Biochemist: The target is a phosphoribosyl transferase domain protein from Pseudomonadota: MAETATALAQGVFEAWLAAHPTTPALYLHTSRLRVKGADICPFEESHSHAAQQWLHLPAECRLLNAAQSLVLIDDELSTGNTFRALASALRPQLPALRTTHWLSLTDFSPPAAARDVQRHSLLRGRWHYEATAAVPPVASMQESPITIADSGFGRLGIRQAVRLDSAAWAETDDIGAGARVLVLGTGEFIHPPAVFARELAARSGADVYLQSSSRSPALPWGALPHKRSFADPYDAGVPYYLYNLATPDAYDHIFICHEHPANAALRETAATLDARLLHLRAKRDKT

The starting minibinder is: GPDLEFLFSLFPIKINDDGDLVDIFRGYIFDDDGDVNLPILVKYFDPDGPTAYVPIEAKSIDISDPDNPIIDFVDIFGNKFRLELD

Backbone model:
Amino acid sequence: MAETATALAQGVFEAWLAAHPTTPALYLHTSRLRVKGADICPFEESHSHAAQQWLHLPAECRLLNAAQSLVLIDDELSTGNTFRALASALRPQLPALRTTHWLSLTDFSPPAAARDVQRHSLLRGRWHYEATAAVPPVASMQESPITIADSGFGRLGIRQAVRLDSAAWAETDDIGAGARVLVLGTGEFIHPPAVFARELAARSGADVYLQSSSRSPALPWGALPHKRSFADPYDAGVPYYLYNLATPDAYDHIFICHEHPANAALRETAATLDARLLHLRAKRDKT
Amino acid sequence: GPDLEFLFSLFPIKINDDGDLVDIFRGYIFDDDGDVNLPILVKYFDPDGPTAYVPIEAKSIDISDPDNPIIDFVDIFGNKFRLELD
Repeated sequence: MAETATALAQGVFEAWLAAHPTTPALYLHTSRLRVKGADICPFEESHSHAAQQWLHLPAECRLLNAAQSLVLIDDELSTGNTFRALASALRPQLPALRTTHWLSLTDFSPPAAARDVQRHSLLRGRWHYEATAAVPPVASMQESPITIADSGFGRLGIRQAVRLDSAAWAETDDIGAGARVLVLGTGEFIHPPAVFARELAARSGADVYLQSSSRSPALPWGALPHKRSFADPYDAGVPYYLYNLATPDAYDHIFICHEHPANAALRETAATLDARLLHLRAKRDKT
Repeated sequence: GPDLEFLFSLFPIKINDDGDLVDIFRGYIFDDDGDVNLPILVKYFDPDGPTAYVPIEAKSIDISDPDNPIIDFVDIFGNKFRLELD
């Protein structure tokens, strides 16, 4: 699944918090990884061909039970089935719910897909497909069965904009204005890297770019000309890929951002790319 | 049929030092001139098998009706896709 959806969704959440600083809000995102010790909100994805997604219940459900608005966010809508499945699964936790919103970058879903839903998108339209050639079999996204520790970035809920521990910038003094910098997220871990990238751009004046590794096995062609292996940051033996980086010397500096301590595979990938590893942690209060 | 999907995270995205992340993703949809610029992957459906992504490439944009642009794409296999925007 595209990791853009979590970066988009957390960006929307942060913008909403800034505009409504006194209104309580809760952000949750789904994950293709189980969180250790967390309960799940069961939901079924009909017709899903990607790896299983999990929705974890936050430890504190009080705000969820009081919520009157549900906002579902994805980068693209085609049928709306995932949103309907998520809404159905969350319904028992949402006794006060009055309105549902669907947010996306693009909305290709049918206009009458659901009542009581308000839709918001940058583009709407229809697409048409005419197969004129055979499509050969292609590789699949592999499941990752691993259970991970929570890193505090949205899988179990957050109520505030992400703030990074200041250690994230400790080794960035060598980044000068006009440098070309690549910031790499690791799979679905992309919003905290985006926060790092935005603040790095502000502090340094460098040209900062954001990209993530992916479990999605894409065919290299056209706008996606290069594919290389990338480390599984969770040690589950699952293939990850990095696209569109033919040579790492296209950038003056490369950072690989990860949510758990780096494993041997991630250190090897960093050495191959001449990249720096950054373990991004949420800012925490002292005692 | 196949699904269109954005995998923007597979592509380098320039980060503004003062920009909202939502505004940055808007830049993927629209170029600096305000024209539509969609780096799209197609997910081919296989009911018994894997999901994988095949890039498509825009071949032409028809803005003769500027309220309803039409973008034509192809993939490496010569399959054709037409996107009619509202």

Structural biologist: Every structure and binding effect here is a computational prediction, with no experimental measurement behind it.

Biochemist: What happens with binder Phe30 to Glu and Glu84 to Lys?

Structural biologist: Predicted affinity decreases relative to the start, our reference. Glu30 loses the phenylalanine's hydrophobic contact with target Leu123. Lys84 keeps its backbone hydrogen bond to target Arg126, but loses the salt bridge there and the hydrogen bond to target His128. A positive charge probably suits that arginine poorly, though either swap could be responsible.

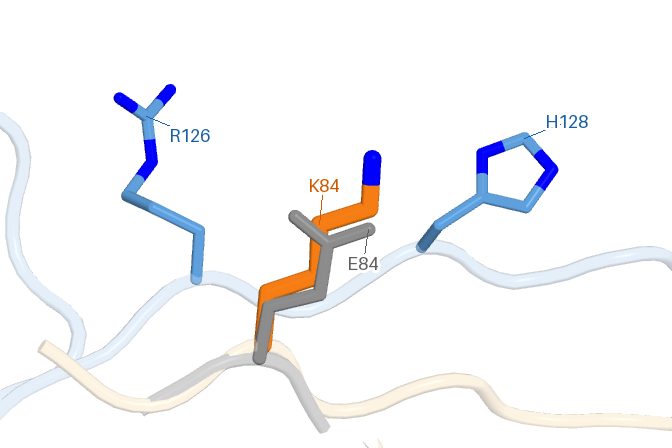
Glu84 to Lys near target Arg126 and His128, with the old side chain gray, the new one orange and target residues blue. Throughout, dashed lines are the polar contacts of just the one model drawn; some don't hold up in repeat predictions, and the text doesn't count them.

Biochemist: And Val54 to Ile with Glu57 to Pro?

Structural biologist: That variant is predicted to bind worse. Ile54 sits more snugly against target Leu219, while Pro57 keeps target Trp221 but loses Gly222. Proline lacks a backbone NH and may disturb this binder strand.

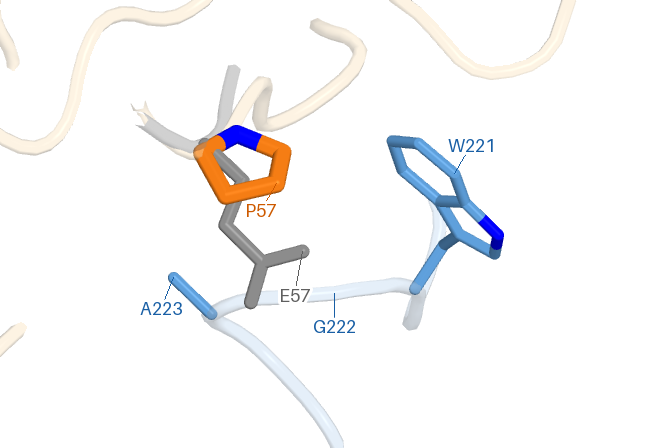
Glu57 to Pro beside target Trp221, Gly222 and Ala223.

Biochemist: How about Leu7 to Glu with Val36 to Leu?

Structural biologist: Both are predicted to be tolerated, with no clear gain. Strand position 7 goes from grazing target Thr4 and Ser216 to grazing Met1 and Thr4. Loop position 36 only brushes target Leu123 either way, so little seems at stake.

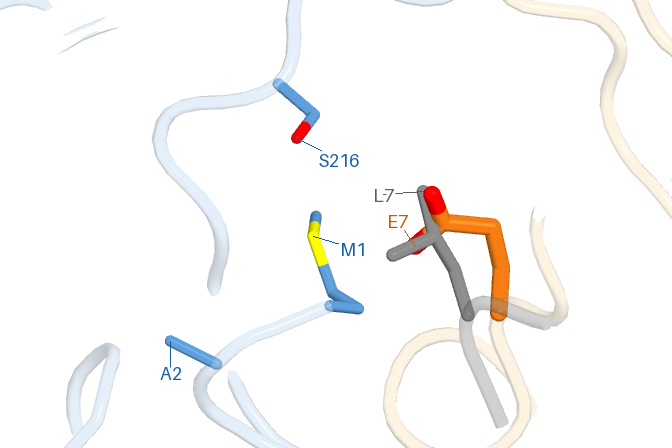
Leu7 to Glu near target Met1, Ala2 and Ser216.

Biochemist: What about Ile76 to Val and Phe81 to Val?

Structural biologist: Predicted affinity hardly moves. Loop residue Val76 still reaches target Trp221. In the binder's last strand, Val81 keeps target Trp127 but lets go of Tyr129, suggesting that a ring is dispensable here.

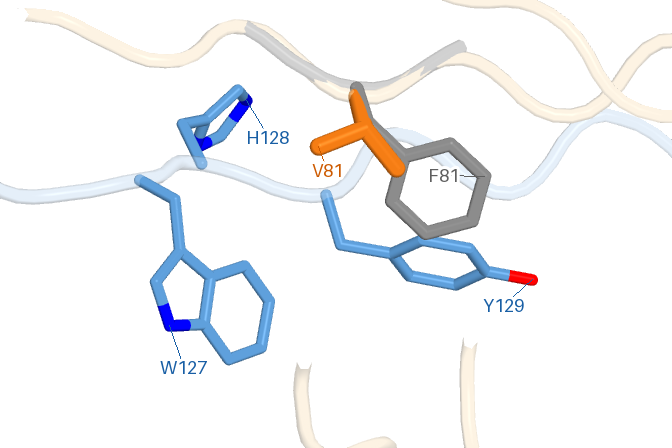
Phe81 to Val beside target Trp127, His128 and Tyr129.

Biochemist: Then Phe81 to Trp, together with Pro47 to Tyr?

Structural biologist: The variant is predicted to bind about as well as the reference. Trp81 meets target Trp127 and Tyr129, just as phenylalanine does. Tyr47 skims target His49 from a loop position that had no steady contact. The added bulk apparently buys little.

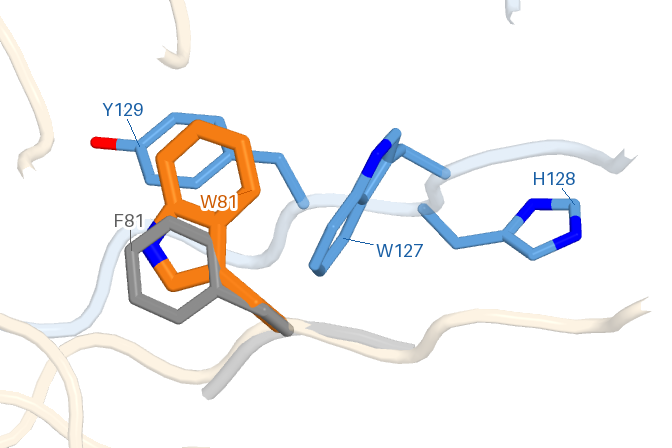
Phe81 to Trp beside target Trp127, His128 and Tyr129.

Biochemist: What do Tyr44 to Met and Asp75 to Val do?

Structural biologist: They are predicted to diminish binding. Tyr44 rests against target Tyr129 and Val135 from a binder strand, whereas methionine finds no steady partner. Position 75 remains at the fringe of target Trp221. Losing the ring is a plausible cause, though binder Pro55 and Glu57 also lose contacts.

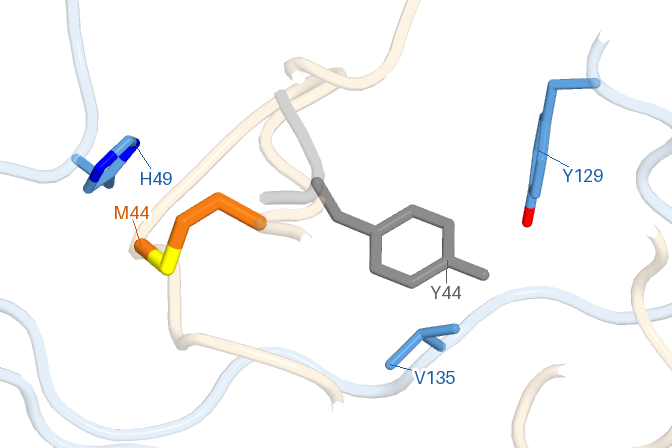
Tyr44 to Met near target His49, Tyr129 and Val135.

Biochemist: And Glu5 to Asp with Phe8 to Ile, in the first strand?

Structural biologist: Predicted binding is essentially unchanged. Asp5 grazes target Met1, where glutamate had no stable partner. Ile8 retains target Thr4 but loses Leu105, so a smaller hydrophobic side chain seems adequate.

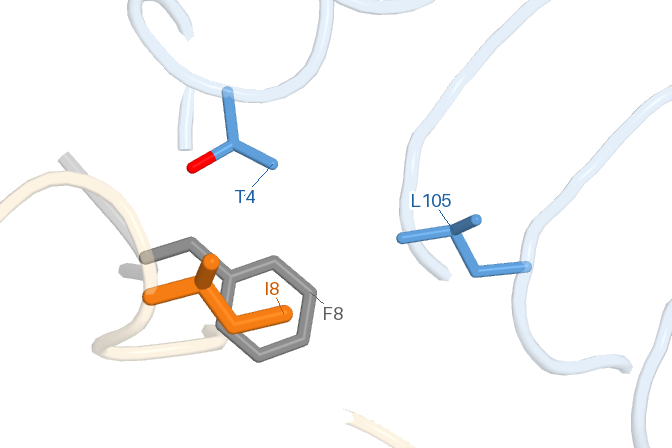
Phe8 to Ile near target Thr4 and Leu105.

Biochemist: How does Phe11 to Ser with Glu57 to Leu fare?

Structural biologist: The pair is predicted to be tolerated. Loop residue 11 trades nonpolar contact with target Ala223 and Leu224 for a hydrogen bond to target Asn244, perhaps an even exchange. Leu57 keeps target Trp221 and loses Gly222, so that lost contact alone is unlikely to explain the proline variant.

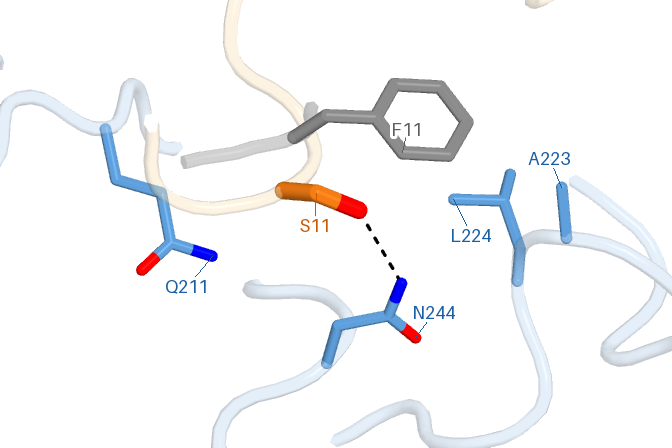
Phe11 to Ser among target Gln211, Ala223, Leu224 and Asn244.

Biochemist: What about Pro2 to Ile and Ile76 to Leu?

Structural biologist: Predicted affinity stays about level. Near the binder's N-terminus, Ile2 adds target Ala131 to its Tyr129 contact, and Leu76 adds target Leu219 to Trp221. Losses at binder Tyr44, Pro50 and Tyr53 may offset these gains.

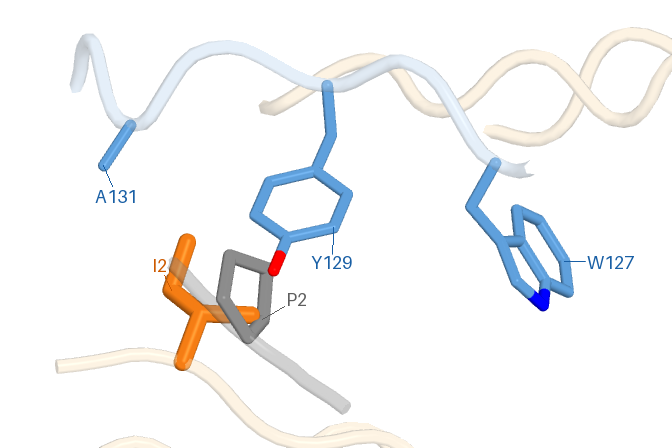
Pro2 to Ile near target Trp127, Tyr129 and Ala131.

Biochemist: And Tyr53 to Ile with Phe73 to Tyr?

Structural biologist: These swaps are predicted to boost binding, and this variant becomes the reference. Ile53 preserves the contacts with target Ser216 and Ala218 and the backbone hydrogen bond to Leu219. Tyr73 lies against target Trp127, where phenylalanine had no lasting contact. That aromatic pairing may help, as may isoleucine's preference for strands, but their contributions cannot be separated.

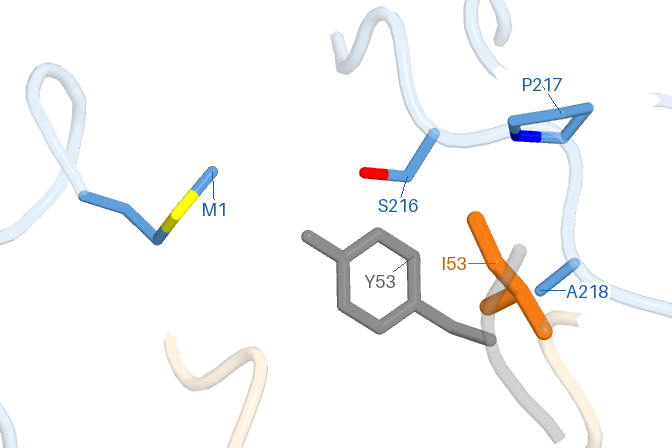
Tyr53 to Ile near target Met1, Ser216, Pro217 and Ala218.

Biochemist: On that background, what about Leu21 to Glu and Arg82 to Val?

Structural biologist: The combination is predicted to be damaging. From the binder's helix, Leu21 nestles against target Ala194, Val195 and Arg198. Glutamate gives up that fit for contact with target Gly11, a hydrogen bond to His191 and a salt bridge to Arg198. Val82 keeps its interactions with target His128. I infer that the polar bonds fail to repay the lost hydrophobic fit.

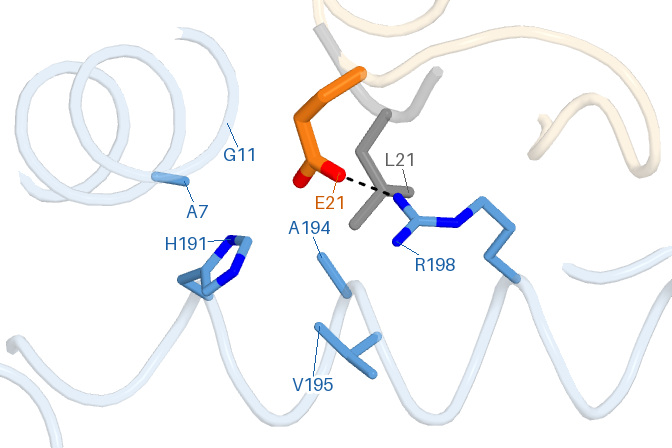
Leu21 to Glu among target Gly11, His191, Ala194, Val195 and Arg198.

Biochemist: What follows from Glu57 to Tyr and Asn79 to Tyr?

Structural biologist: Predicted affinity decreases. Position 57 stays on target Trp221. In the last strand, Asn79 touches target Tyr129 and hydrogen-bonds to the Ala133 backbone, while tyrosine shifts to target Thr132 and the Ala134 backbone. The compact amide may suit this target loop better, though Tyr57 could also contribute.

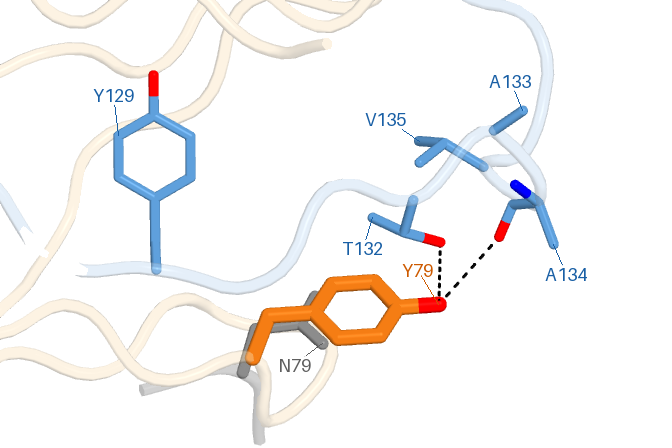
Asn79 to Tyr near target Tyr129, Thr132, Ala133 and Ala134.

Biochemist: How about Leu7 to Glu, this time with Phe8 to Leu?

Structural biologist: The variant is predicted to bind better and takes over as the reference. Glu7 makes firmer contact with target Met1 than leucine did. Leu8 keeps target Leu105 but loses Asp75. The contacts do not clearly explain the gain, and Glu7's earlier neutral result came with a different partner and background, so neither swap earns sole credit.

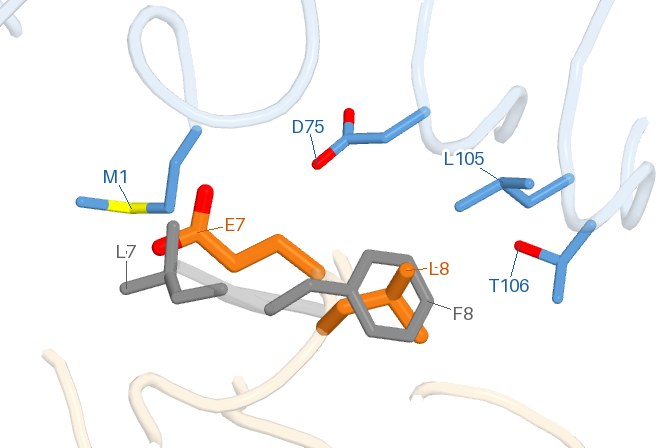
Phe8 to Leu and Leu7 to Glu near target Met1, Asp75, Leu105 and Thr106, with the old binder laid onto the new pose.

Biochemist: And the loop swaps Leu10 to Gln and Ile56 to Leu?

Structural biologist: They are predicted to be advantageous, so both join the reference. Leu10 touches target Met1 and Tyr243. Gln10 instead lies along target Gln211 and hydrogen-bonds to the Ser212 backbone, while its own backbone bonds to target Asn244. Position 56 stays against target Trp127. Glutamine plausibly suits these polar surroundings, although Leu56 and a new hydrogen bond from binder Glu5 to target His47 may also matter.

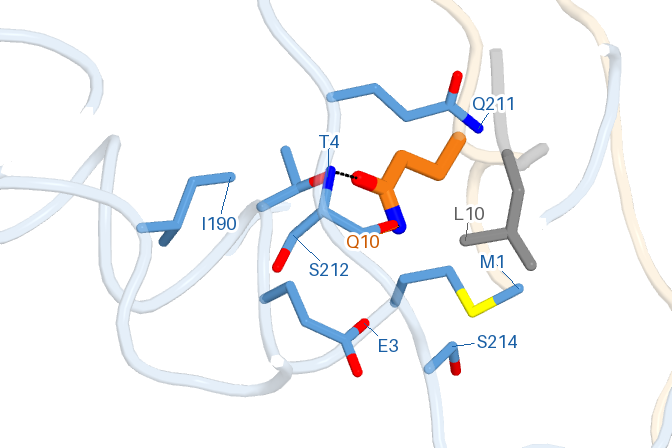
Leu10 to Gln among target Met1, Gln211, Ser212 and Ser214.

Biochemist: What do Phe11 to Asp and Thr51 to Leu do?

Structural biologist: Predicted binding is much the same, so the reference stays. Phe11 only skims the target here, whereas Asp11 hydrogen-bonds to target Asn244. Strand residue 51 goes from glancing contact to resting on target Pro137 and pairing backbones with Val138. However, binder Gln10 loses its hydrogen bonds, which may cancel the gains.

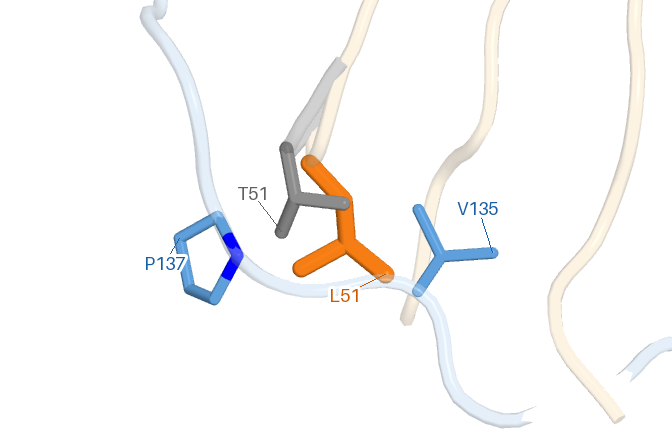
Thr51 to Leu near target Val135 and Pro137.

Biochemist: What about Pro12 to Leu with Leu21 to Glu?

Structural biologist: This variant is predicted to bind far worse. Leu12 keeps target Tyr209 but loses Gln211. Glu21 abandons target Ala194, Val195 and Arg198, this time without a steady replacement. Binder Gln10 loses its hydrogen bonds, and binder Glu7 approaches the like-charged target Glu76. Removing proline may loosen the loop, compounding the loss of the helix's hydrophobic anchor.

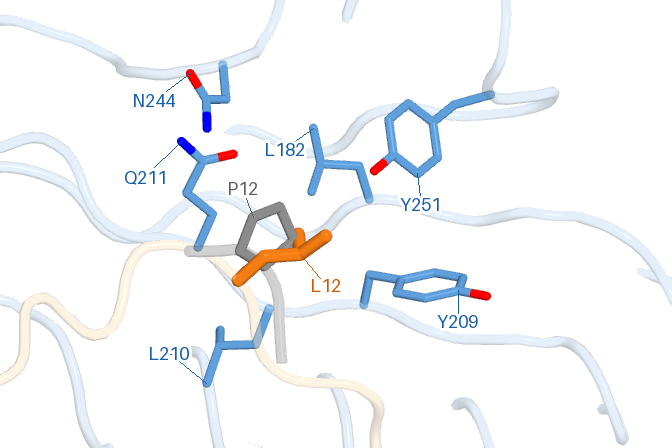
Pro12 to Leu near target Tyr209, Leu210, Gln211 and Asn244.

Biochemist: And Phe11 to Asp with Ile76 to Ala?

Structural biologist: Those are predicted to be tolerated, without improving on the reference. Asp11 again bonds to target Asn244 while binder Gln10 loses its hydrogen bonds, hinting that these neighbors compete. Ala76 keeps target Trp221 but loses Leu219, which binder Phe77 picks up.

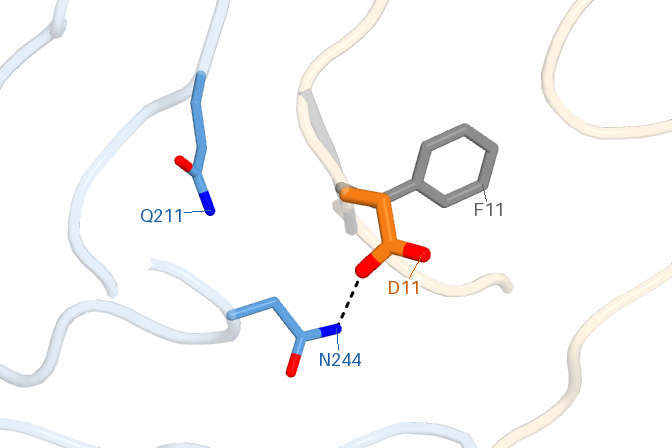
Phe11 to Asp beside target Gln211 and Asn244.

Biochemist: Which design comes out best overall?

Structural biologist: The one carrying Leu7 to Glu, Phe8 to Leu, Leu10 to Gln, Tyr53 to Ile, Ile56 to Leu and Phe73 to Tyr. It is predicted to bind far better than the start, with a confidently modelled interface.

Its sequence is: GPDLEFELSQFPIKINDDGDLVDIFRGYIFDDDGDVNLPILVKYFDPDGPTAIVPLEAKSIDISDPDNPIIDYVDIFGNKFRLELD

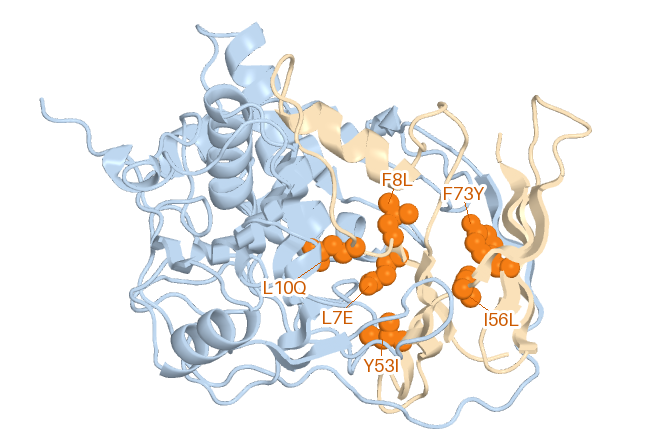
The final complex, with the target pale blue, the binder pale orange and side chains that differ from the start as orange spheres.

Biochemist: So what does this target want from a binder?

Structural biologist: The predictions favor backbone pairing supported by hydrophobic side chains. Binder residues 82, 84 and 86 pair with target His128, Arg126 and Arg124, residues 13 and 15 with target Leu210 and Val208, and residue 53 with target Leu219. Binder Tyr73, Leu56, Phe6 and Phe81 surround target Trp127. Binder Leu21 covers target Ala194 and Val195, while Leu8 and Phe25 meet target Leu105, and Phe30 meets Leu123.

Among polar contacts, they favor acids at binder positions 84 and 86 for target Arg126, Lys14 for target Asp207, and amides at positions 10 and 79 for target backbone. Binder position 11 accepts small polar residues, and 76 and 81 accept hydrophobic side chains of varied size.

Because the swaps came in pairs, the cautions are inferences. The predictions argue most consistently against glutamate at binder position 21. They also disfavor replacing binder Pro12, losing the rings at 30 and 44, and placing lysine at 84, proline at 57 or tyrosine at 79.